# Recognition of an archaeal FAD synthase by a minibinder

The target is FAD synthase from Methanothrix thermoacetophila, an enzyme that converts FMN into the cofactor FAD. The site is made largely of loops, flanked by helices that present both hydrophobic and charged side chains. All structures and binding effects described here are computed predictions rather than laboratory measurements.

Target sequence: MRGTMTRVMATGTFDILHPGHLLYLERSRALGDELVVVVARDINVKHKPRPVVPEDQRLRMVSALKMVDMAVLGSVTDIFEPVRALRPDIITLGYDQYMDENWLEGELRKRGLMARVVRISEREPCELCSSRQIVEKILKERC

Starting minibinder, 93 residues: GITFEEFEKMFSKEQWMLFFAFYYGLDKEEYKKLKNLSKKEIFENFFMFMLADGDDDDDDKKSQEEILEEMKEEIREFFKNGKADDFAKKFLN

A model of the two together, with the target as the first chain:
């Protein structure tokens, strides 16, 4: 069937990959026909410790994931630049991202961007499903 | 506290550009790109990068409002204590 492709955009740091990242990306991919991923730049990750893995390596790792059709680095000054360039139909938020989905939709509309925002609320039931927990366990057990 | 809009109006475009560069560690080329944005856009992008982040540990998730309130104090301190002048001397010269 030929028709309009649905492009889903996911976003995140994707520092040390874990099954929680895979669940988020798999559920995002399931919402459409292709998944594009915006990988946060090192300098824009300030609310938490800096990423362990540098952005070019994080980008390469995400690009290699089976459910990811394309990955790009975000803009350091204009968070909406990838949205304008890639024109997703759906933008997904992970369960733990601070941004409110309704507020983000409003900000998109102010800029003439029509993507629908969907929060992936499902959480992977695993013990080491955060990059921070993985680092803390390494430090505790190997240092 | 004051509204999000009121807080944006407390500072000039140049002040928002300077704090943006300080907080995120922009280089001079990236700083110059901010000149192409309006003050409102600079302010909005600054906070949206922060809100796009997440809390990937088991701690209680902070609300969007809590994140914004915490940042207001950091911004006030940056401009109040001479840090902005010190940074500007090093960064812009």
């Amino acid at each position: 069937m030929r028709g309009t492709m649905t492009r889903v955009m996911a976003t995140g740091t994707f520092d040390i990959l874990h099954p929680g990242h895979l669940l988020y990306l798999e559920r995002s991919r399931a919402l459409g026909d292709e998944l594009v991923v915006v990988v946060a730049r090192d300098i824009n990750v300030k609310h938490k410790p800096r990423p362990v893995v540098p952005e070019d390596q994080r980008l390469r790792m995400v690009s290699a994931l089976k459910m990811v059709d394309m990955a790009v680095l975000g803009s350091v000054t204009d968070i909406f630049e990838p949205v304008r360039a890639l024109r997703p139909d759906i933008i997904t938020l992970g369960y733990d991202q601070y941004m409110d989905e309704n507020w983000l939709e409003g900000e998109l509309r102010k800029r003439g961007l029509m993507a629908r925002v969907v929060r992936i609320s499902e959480r992977e039931p695993c013990e080491l499903c955060s990059s921070r927990q993985i680092v803390e366990k390494i430090l505790k057990e190997r240092c | 506290g004051i509204t999000f809009e009121e807080f944006e109006k407390m500072f000039s475009k140049e002040q928002w550009m300077l704090f943006f560069a300080f907080y995120y560690g922009l280089d001079k080329e990236e700083y110059k790109k901010l000149k192409n944005l309006s003050k409102k856009e600079i302010f909005e992008n600054f906070f949206m990068f922060m809100l796009a982040d997440g809390d990937d540990d088991d701690d209680d998730k902070k609300s969007q409002e809590e994140i914004l309130e915490e940042m207001k104090e950091e911004i006030r301190e940056f401009f109040k204590n001479g840090k902005a002048d010190d940074f500007a001397k090093k960064f812009l010269n």

Each candidate is built on, and compared with, the best design so far, called the template. Mutations always belong to the binder, and the residues named as their contacts belong to the target.

## The T77 and H47 loops

The first candidate is L37F/N45R. Binder loop residue L37 grazes target T77, while N45, in helix 4, lies against T77 and D78 and hydrogen-bonds to the I79 backbone. Predicted binding deteriorates. F37 finds no steady partner, and R45 keeps only T77. The short amide may fit this backbone better than a long arginine, though the two mutations are not separated.

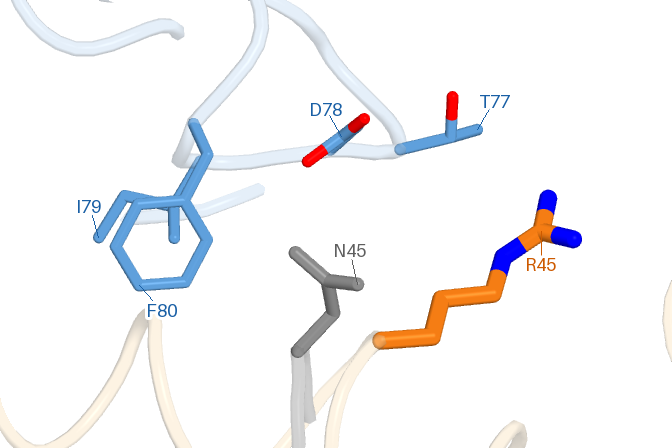
N45R beside target T77, D78, I79 and F80, with the old side chain gray, the new one orange and target residues blue. Each close-up shows one of several predicted models, with close polar atoms joined by dashes; only those that persist from model to model count as bonds in the text.

G25M/D53M/G54W alters binder loops. G25 has no steady contact, D53 meets H47 and shares a backbone hydrogen bond with Y98, and G54 skims D96 through Y98. The combination is likely detrimental to binding. M25 brushes K46 and R50, M53 turns toward A40, N44 and V45, and W54 covers H47 and Y98. Binder residues 51 to 53 lose backbone hydrogen bonds, for which the added bulk apparently cannot compensate.

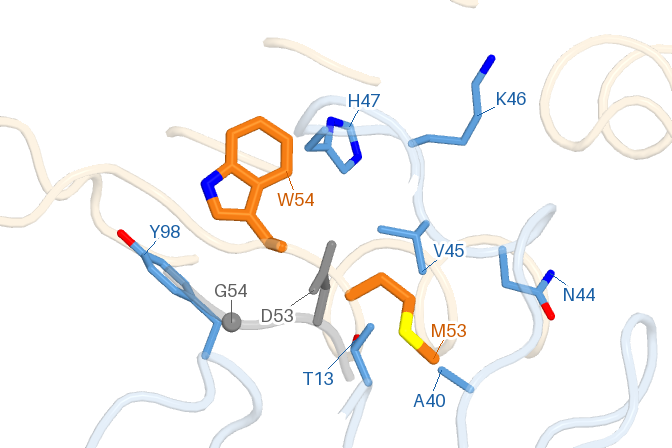
D53M and G54W among target N44, V45, H47 and Y98.

## Around Y98 and K46

In L34V/Q64L/I67S, binder L34 starts against T77. In helix 5, Q64 bonds to the D100 backbone and rests on W103, and I67 touches Y98. The prediction reads as a large loss in affinity. V34 still reaches T77, but L64 and S67 disengage, and backbone bonds to Y98 and M99 disappear. Helix 5 may help brace the neighboring binder loop against the target.

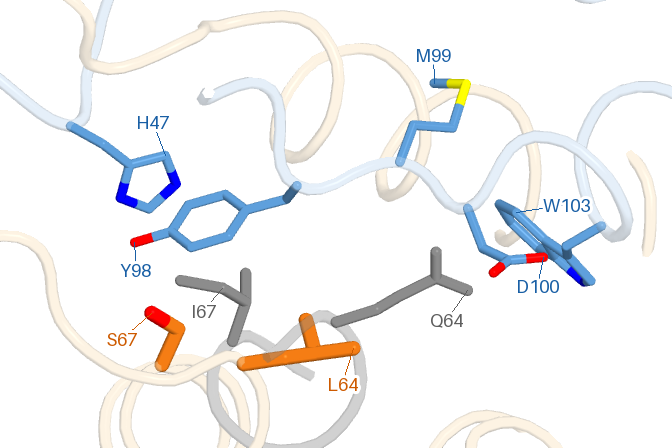
Q64L and I67S near target Y98, D100 and W103.

D53G/G54V removes the side chain beside target H47 and enlarges the glycine near Y98. With both present, the binder's grip is expected to hold. G53 only brushes K48, but V54 takes up H47 and Y98, perhaps offsetting what is lost. The template stays unchanged.

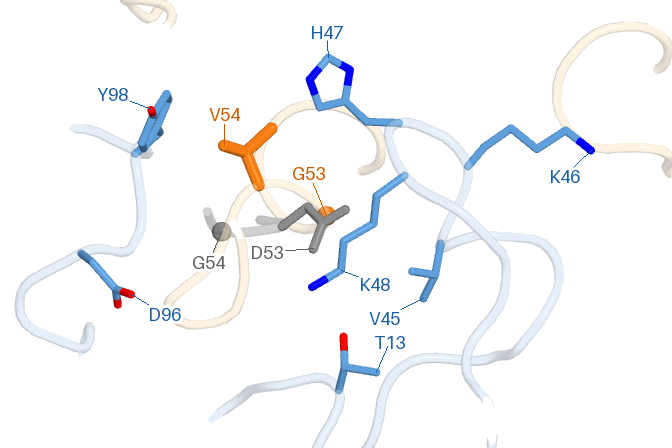
D53G and G54V near target H47, K48 and Y98.

Y23M/L51M/K61Y replaces a tyrosine lying along K46, a leucine that meets M99 and W103, and a lysine that contacts D96 and Y98 and bonds to the Q97 backbone. It is predicted to reduce affinity sharply. M23 keeps only its backbone bond to K46, M51 shifts to Y98 and loses the backbone bond with M99, and Y61 has no steady partner. Any of these losses could contribute.

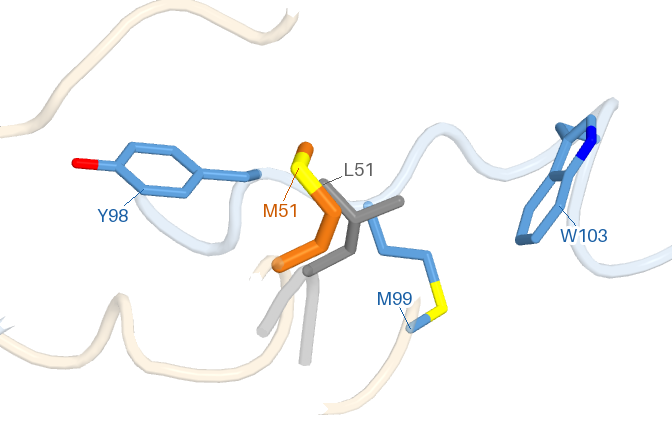
L51M beside target Y98, M99 and W103.

Y23K/I67L changes the binder's ring against K46 and its isoleucine against Y98. The computed affinity comes out far behind the template's. K23 scarcely reaches K46, and L67 leaves Y98. Lysine is plausibly a poor partner for another lysine, and leucine's different branching may not suit position 67.

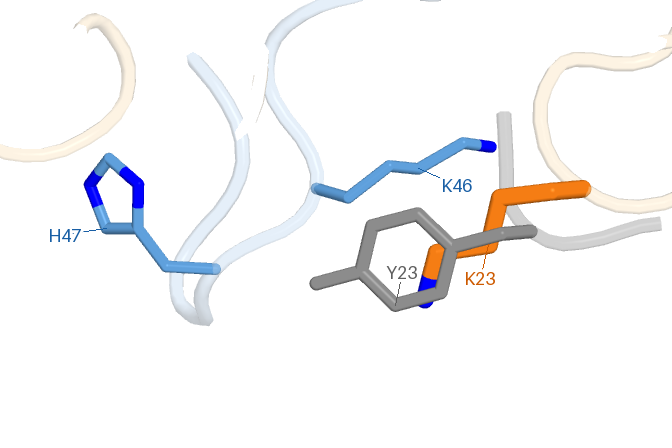
Y23K beside target K46 and H47.

## From N44 to R132

D53Q alone changes the binder aspartate that touches H47 and pairs through its backbone with Y98. Predicted binding improves, and this candidate becomes the template. Q53 keeps both contacts, adds V45, and hydrogen-bonds to the backbones of N44 and K46. Glutamine is longer and, unlike a carboxylate, can donate hydrogen bonds to backbone carbonyls, which probably explains the gain.

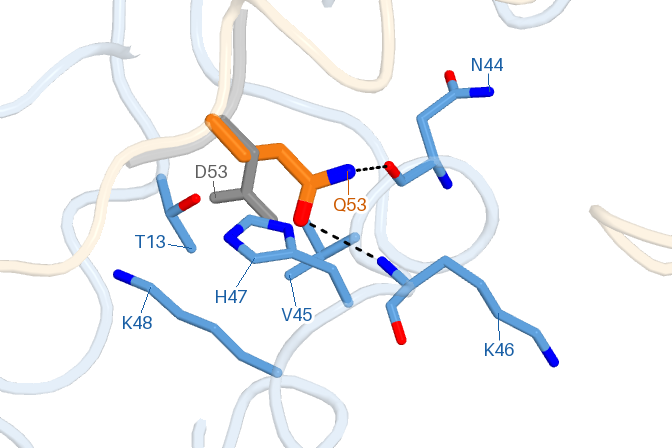
D53Q among target N44, V45, K46 and H47.

D57E lengthens a binder loop residue that hydrogen-bonds to S130 and R132 and lies against the latter. It is likely neutral for binding and is not retained. E57 trades those contacts for a salt bridge with R132, apparently an even exchange.

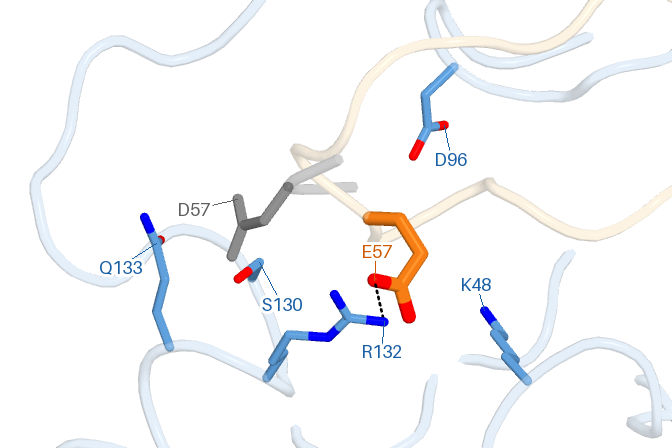
D57E near target S130 and R132.

## The W103 surface and the T77 rim

L34I/L51Y replaces two binder leucines. L34 touches T77, while L51 sits against M99 and W103 and now forms backbone bonds with Y98 and M99. The modelled result points to a loss in affinity. I34 keeps T77 and Y51 keeps the backbone bonds, but the ring lies on Y98 and M99, away from W103. Binder Q53 also loses its bond to Y98. Leucine may simply fit this surface better.

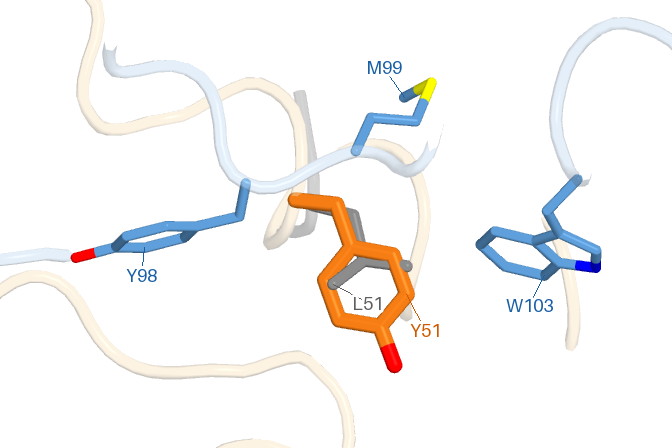
L51Y beside target Y98, M99 and W103.

In K33L/E41D, binder K33 initially grazes T77 and E41 has no steady partner. With these mutations, the predicted grip holds, and the template is kept. L33 remains marginal, while D41 forms a salt bridge with R111. Exposed ion pairs compete with water, which may be why this one brings no evident benefit.

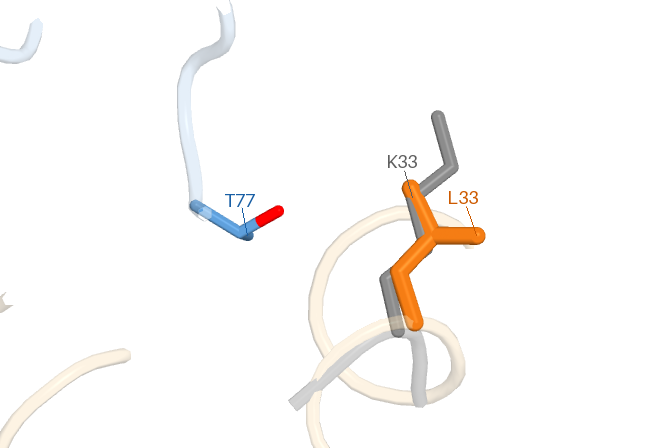
K33L near target T77.

F49N/D58Y/K61Y involves binder F49, which spans N44 and the loop from S75 to I79; D58, which has no steady contact; and K61, which bonds to the Y95 backbone and touches D96 and Y98. It is predicted to reduce affinity greatly. N49 retains only N44 and I79, Y58 finds P49 and R132, and Y61 largely withdraws. Losing the broad aromatic surface is a plausible cause, although K61Y occurs in another large predicted loss too.

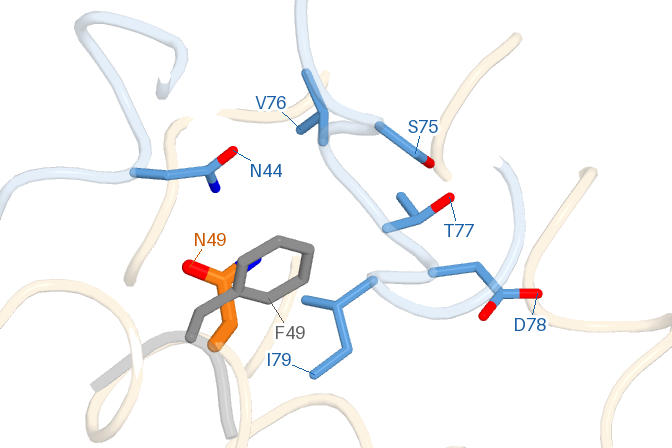
F49N beside target N44 and the S75 to I79 loop.

L34W enlarges the helix 3 leucine resting on target T77. Its computed affinity comes out behind the template's. W34 makes only glancing contact with V76 and T77, while binder E30 loses V76 and binder N45 loses D78. The indole seems too bulky to sit here without disturbing its neighbors.

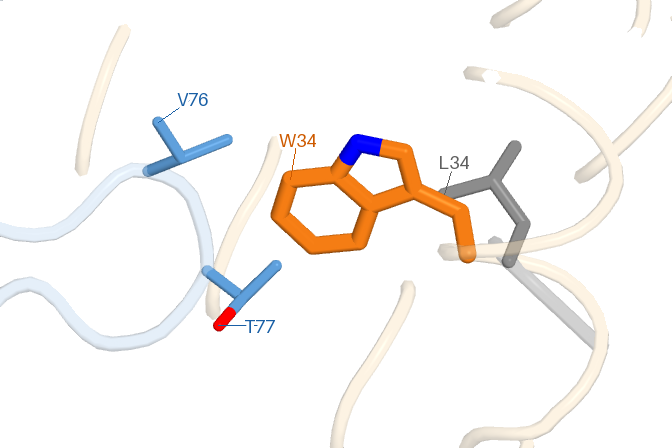
L34W near target V76 and T77, with the old binder laid onto the new pose.

## The W103 helix and the D96 loop

K40E/M48G changes helix 4, where binder K40 lies near the like-charged K110 and M48 touches I79, F80, M99 and W103. Predicted binding improves, and both mutations enter the template. E40 has no steady partner here, G48 barely reaches the hydrophobic patch, and binder Q53 and D55 gain contacts with Y98. Relief of repulsion may help, as might room for the helix to settle. The contacts do not readily explain a gain despite the loss of methionine, and neither mutation is tested alone.

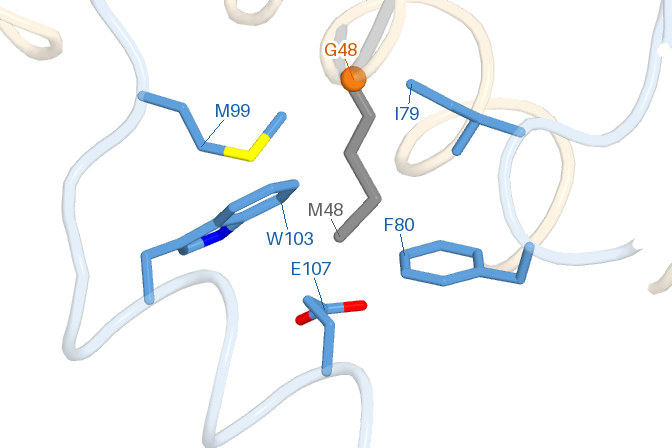
M48G facing target I79, F80, M99 and W103.

D55P replaces a binder loop residue that pairs with the D96 backbone and both touches and hydrogen-bonds to Y98. It is likely neutral for binding and is set aside. P55 rests against D96 and Y98 without those bonds. Its ring contacts and rigidity may make up the difference.

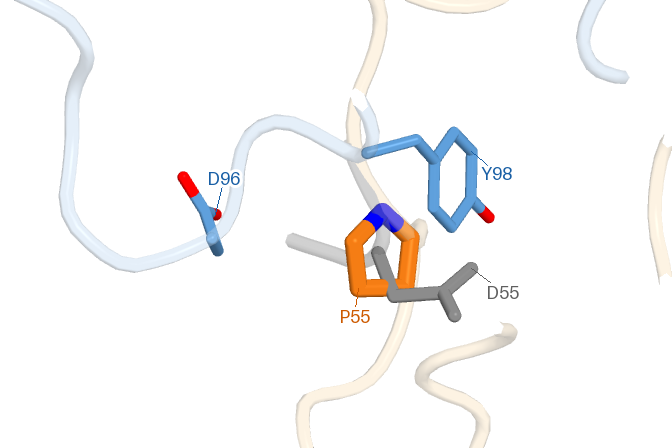
D55P beside target D96 and Y98.

E41K/L51Y/Q53N alters binder E41, at the fringe of R111; L51, against M99 and W103; and Q53, bonded to the N44, K46, H47 and Y98 backbones. The prediction indicates a large loss in affinity. K41 stays peripheral, Y51 again misses W103, and N53 keeps only N44 and V45. Binder D55 also releases D96 and Y98. Asparagine is probably too short to bridge the two target loops, though the other mutations may share responsibility.

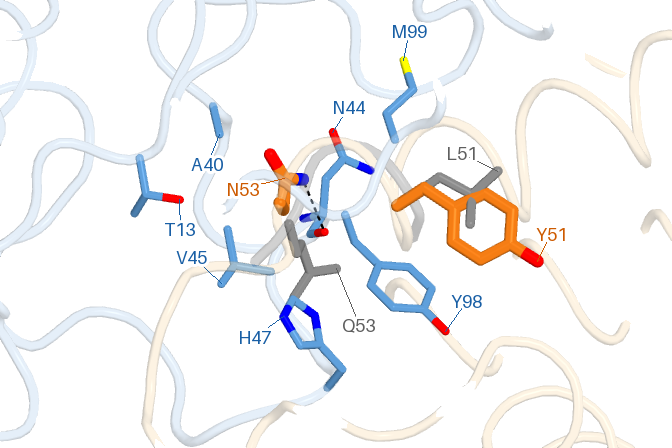
Q53N and L51Y near target N44, V45, H47, Y98 and M99.

## The loops on either side of helix 4

F49Y adds a hydroxyl to the binder ring spanning N44 and S75 through I79. With it, the grip is expected to hold, so F49 stays. Y49 preserves most of the packing and hydrogen-bonds to the backbones of S75, T77, D78 and I79. These bonds may merely repay the cost of stripping water from the hydroxyl.

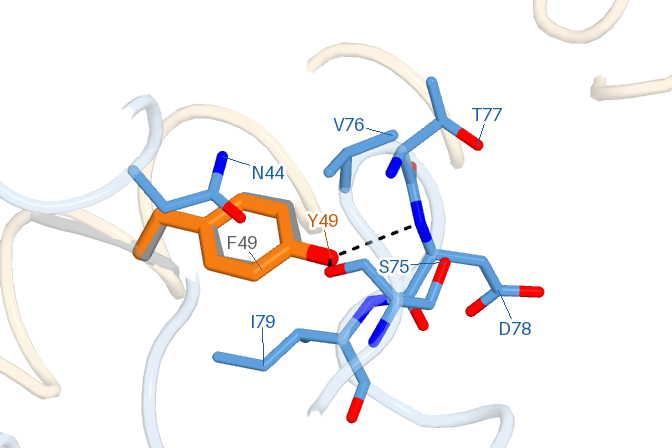
F49Y against target N44 and the S75 to I79 loop.

In F4I/L37F/I67V, binder F4 has no steady target contact, L37 skims T77 and D78, and I67 touches H47 and Y98. The set is predicted to enhance affinity and becomes the template. I4 remains off the interface, F37 settles against D78, and V67 keeps Y98. Binder F47 gains W103, and N45 gains a bond to the T77 backbone. A subtle reseating seems plausible, but no single mutation can be credited, especially as L37F also appears in the predicted loss with N45R.

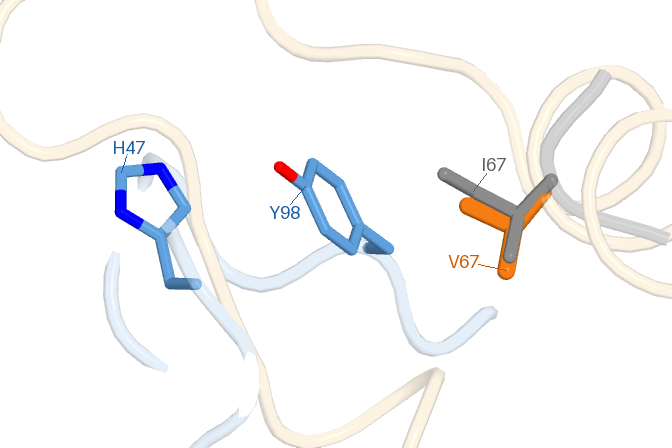
I67V near target H47 and Y98.

Y24F/D57E changes a binder tyrosine against N44 and K46 and an aspartate now salt-bridged to R132. The computed affinity comes out even, and neither mutation is kept. F24 preserves the ring contacts, while E57 leaves R132 and only brushes S130. The hydroxyl and this salt bridge both appear dispensable.

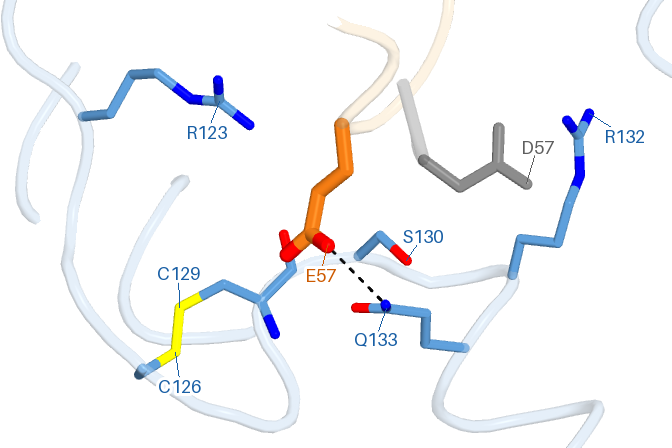
D57E near target S130 and R132.

## The complete interface

The best design is the F4I/L37F/I67V candidate, which also carries D53Q and K40E/M48G. Its interface is confidently modelled, and its predicted binding is far better than that of the starting design.

Final sequence: GITIEEFEKMFSKEQWMLFFAFYYGLDKEEYKKLKNFSKEEIFENFFGFMLAQGDDDDDDKKSQEEVLEEMKEEIREFFKNGKADDFAKKFLN

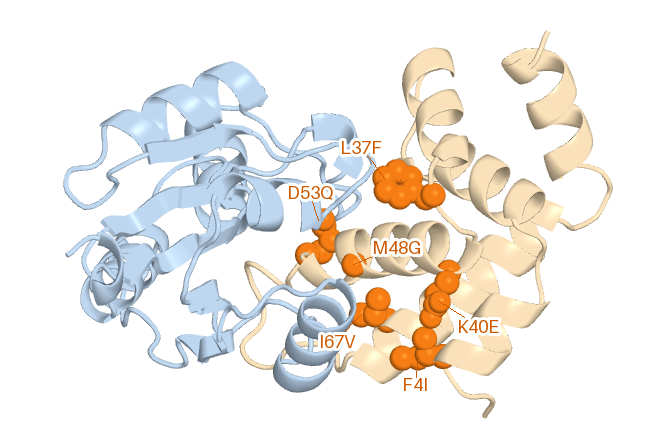
The final complex, with the target pale blue, the binder pale orange and side chains that differ from the start as orange spheres.

The predictions favor a binder that pairs its backbone with target D96 through M99, using residues 51 to 55, and reaches across to the N44 loop with glutamine at 53. That glutamine is the only predicted gain traced to a single mutation. Around it they favor an aromatic ring at 49 over the V76 to I79 loop, leucine at 51 against M99 and W103, leucine at 34 on T77, and asparagine at 45 for the I79 backbone.

Evidence from combined mutations also supports aromatic residues at binder 23 and 24 beside K46, lysine at 61 near D96, glutamine at 64 by D100, and valine or isoleucine at 67 against Y98. Glutamate at 40, which pairs with target K110 in the final model, is favored together with glycine at 48.

The predictions discourage tryptophan at binder 34 and combinations that shorten the reach of 53 without compensation, remove the ring at 49, draw 51 away from W103, or detach helix 5. New salt bridges to target R111 or R132 bring no evident predicted gain.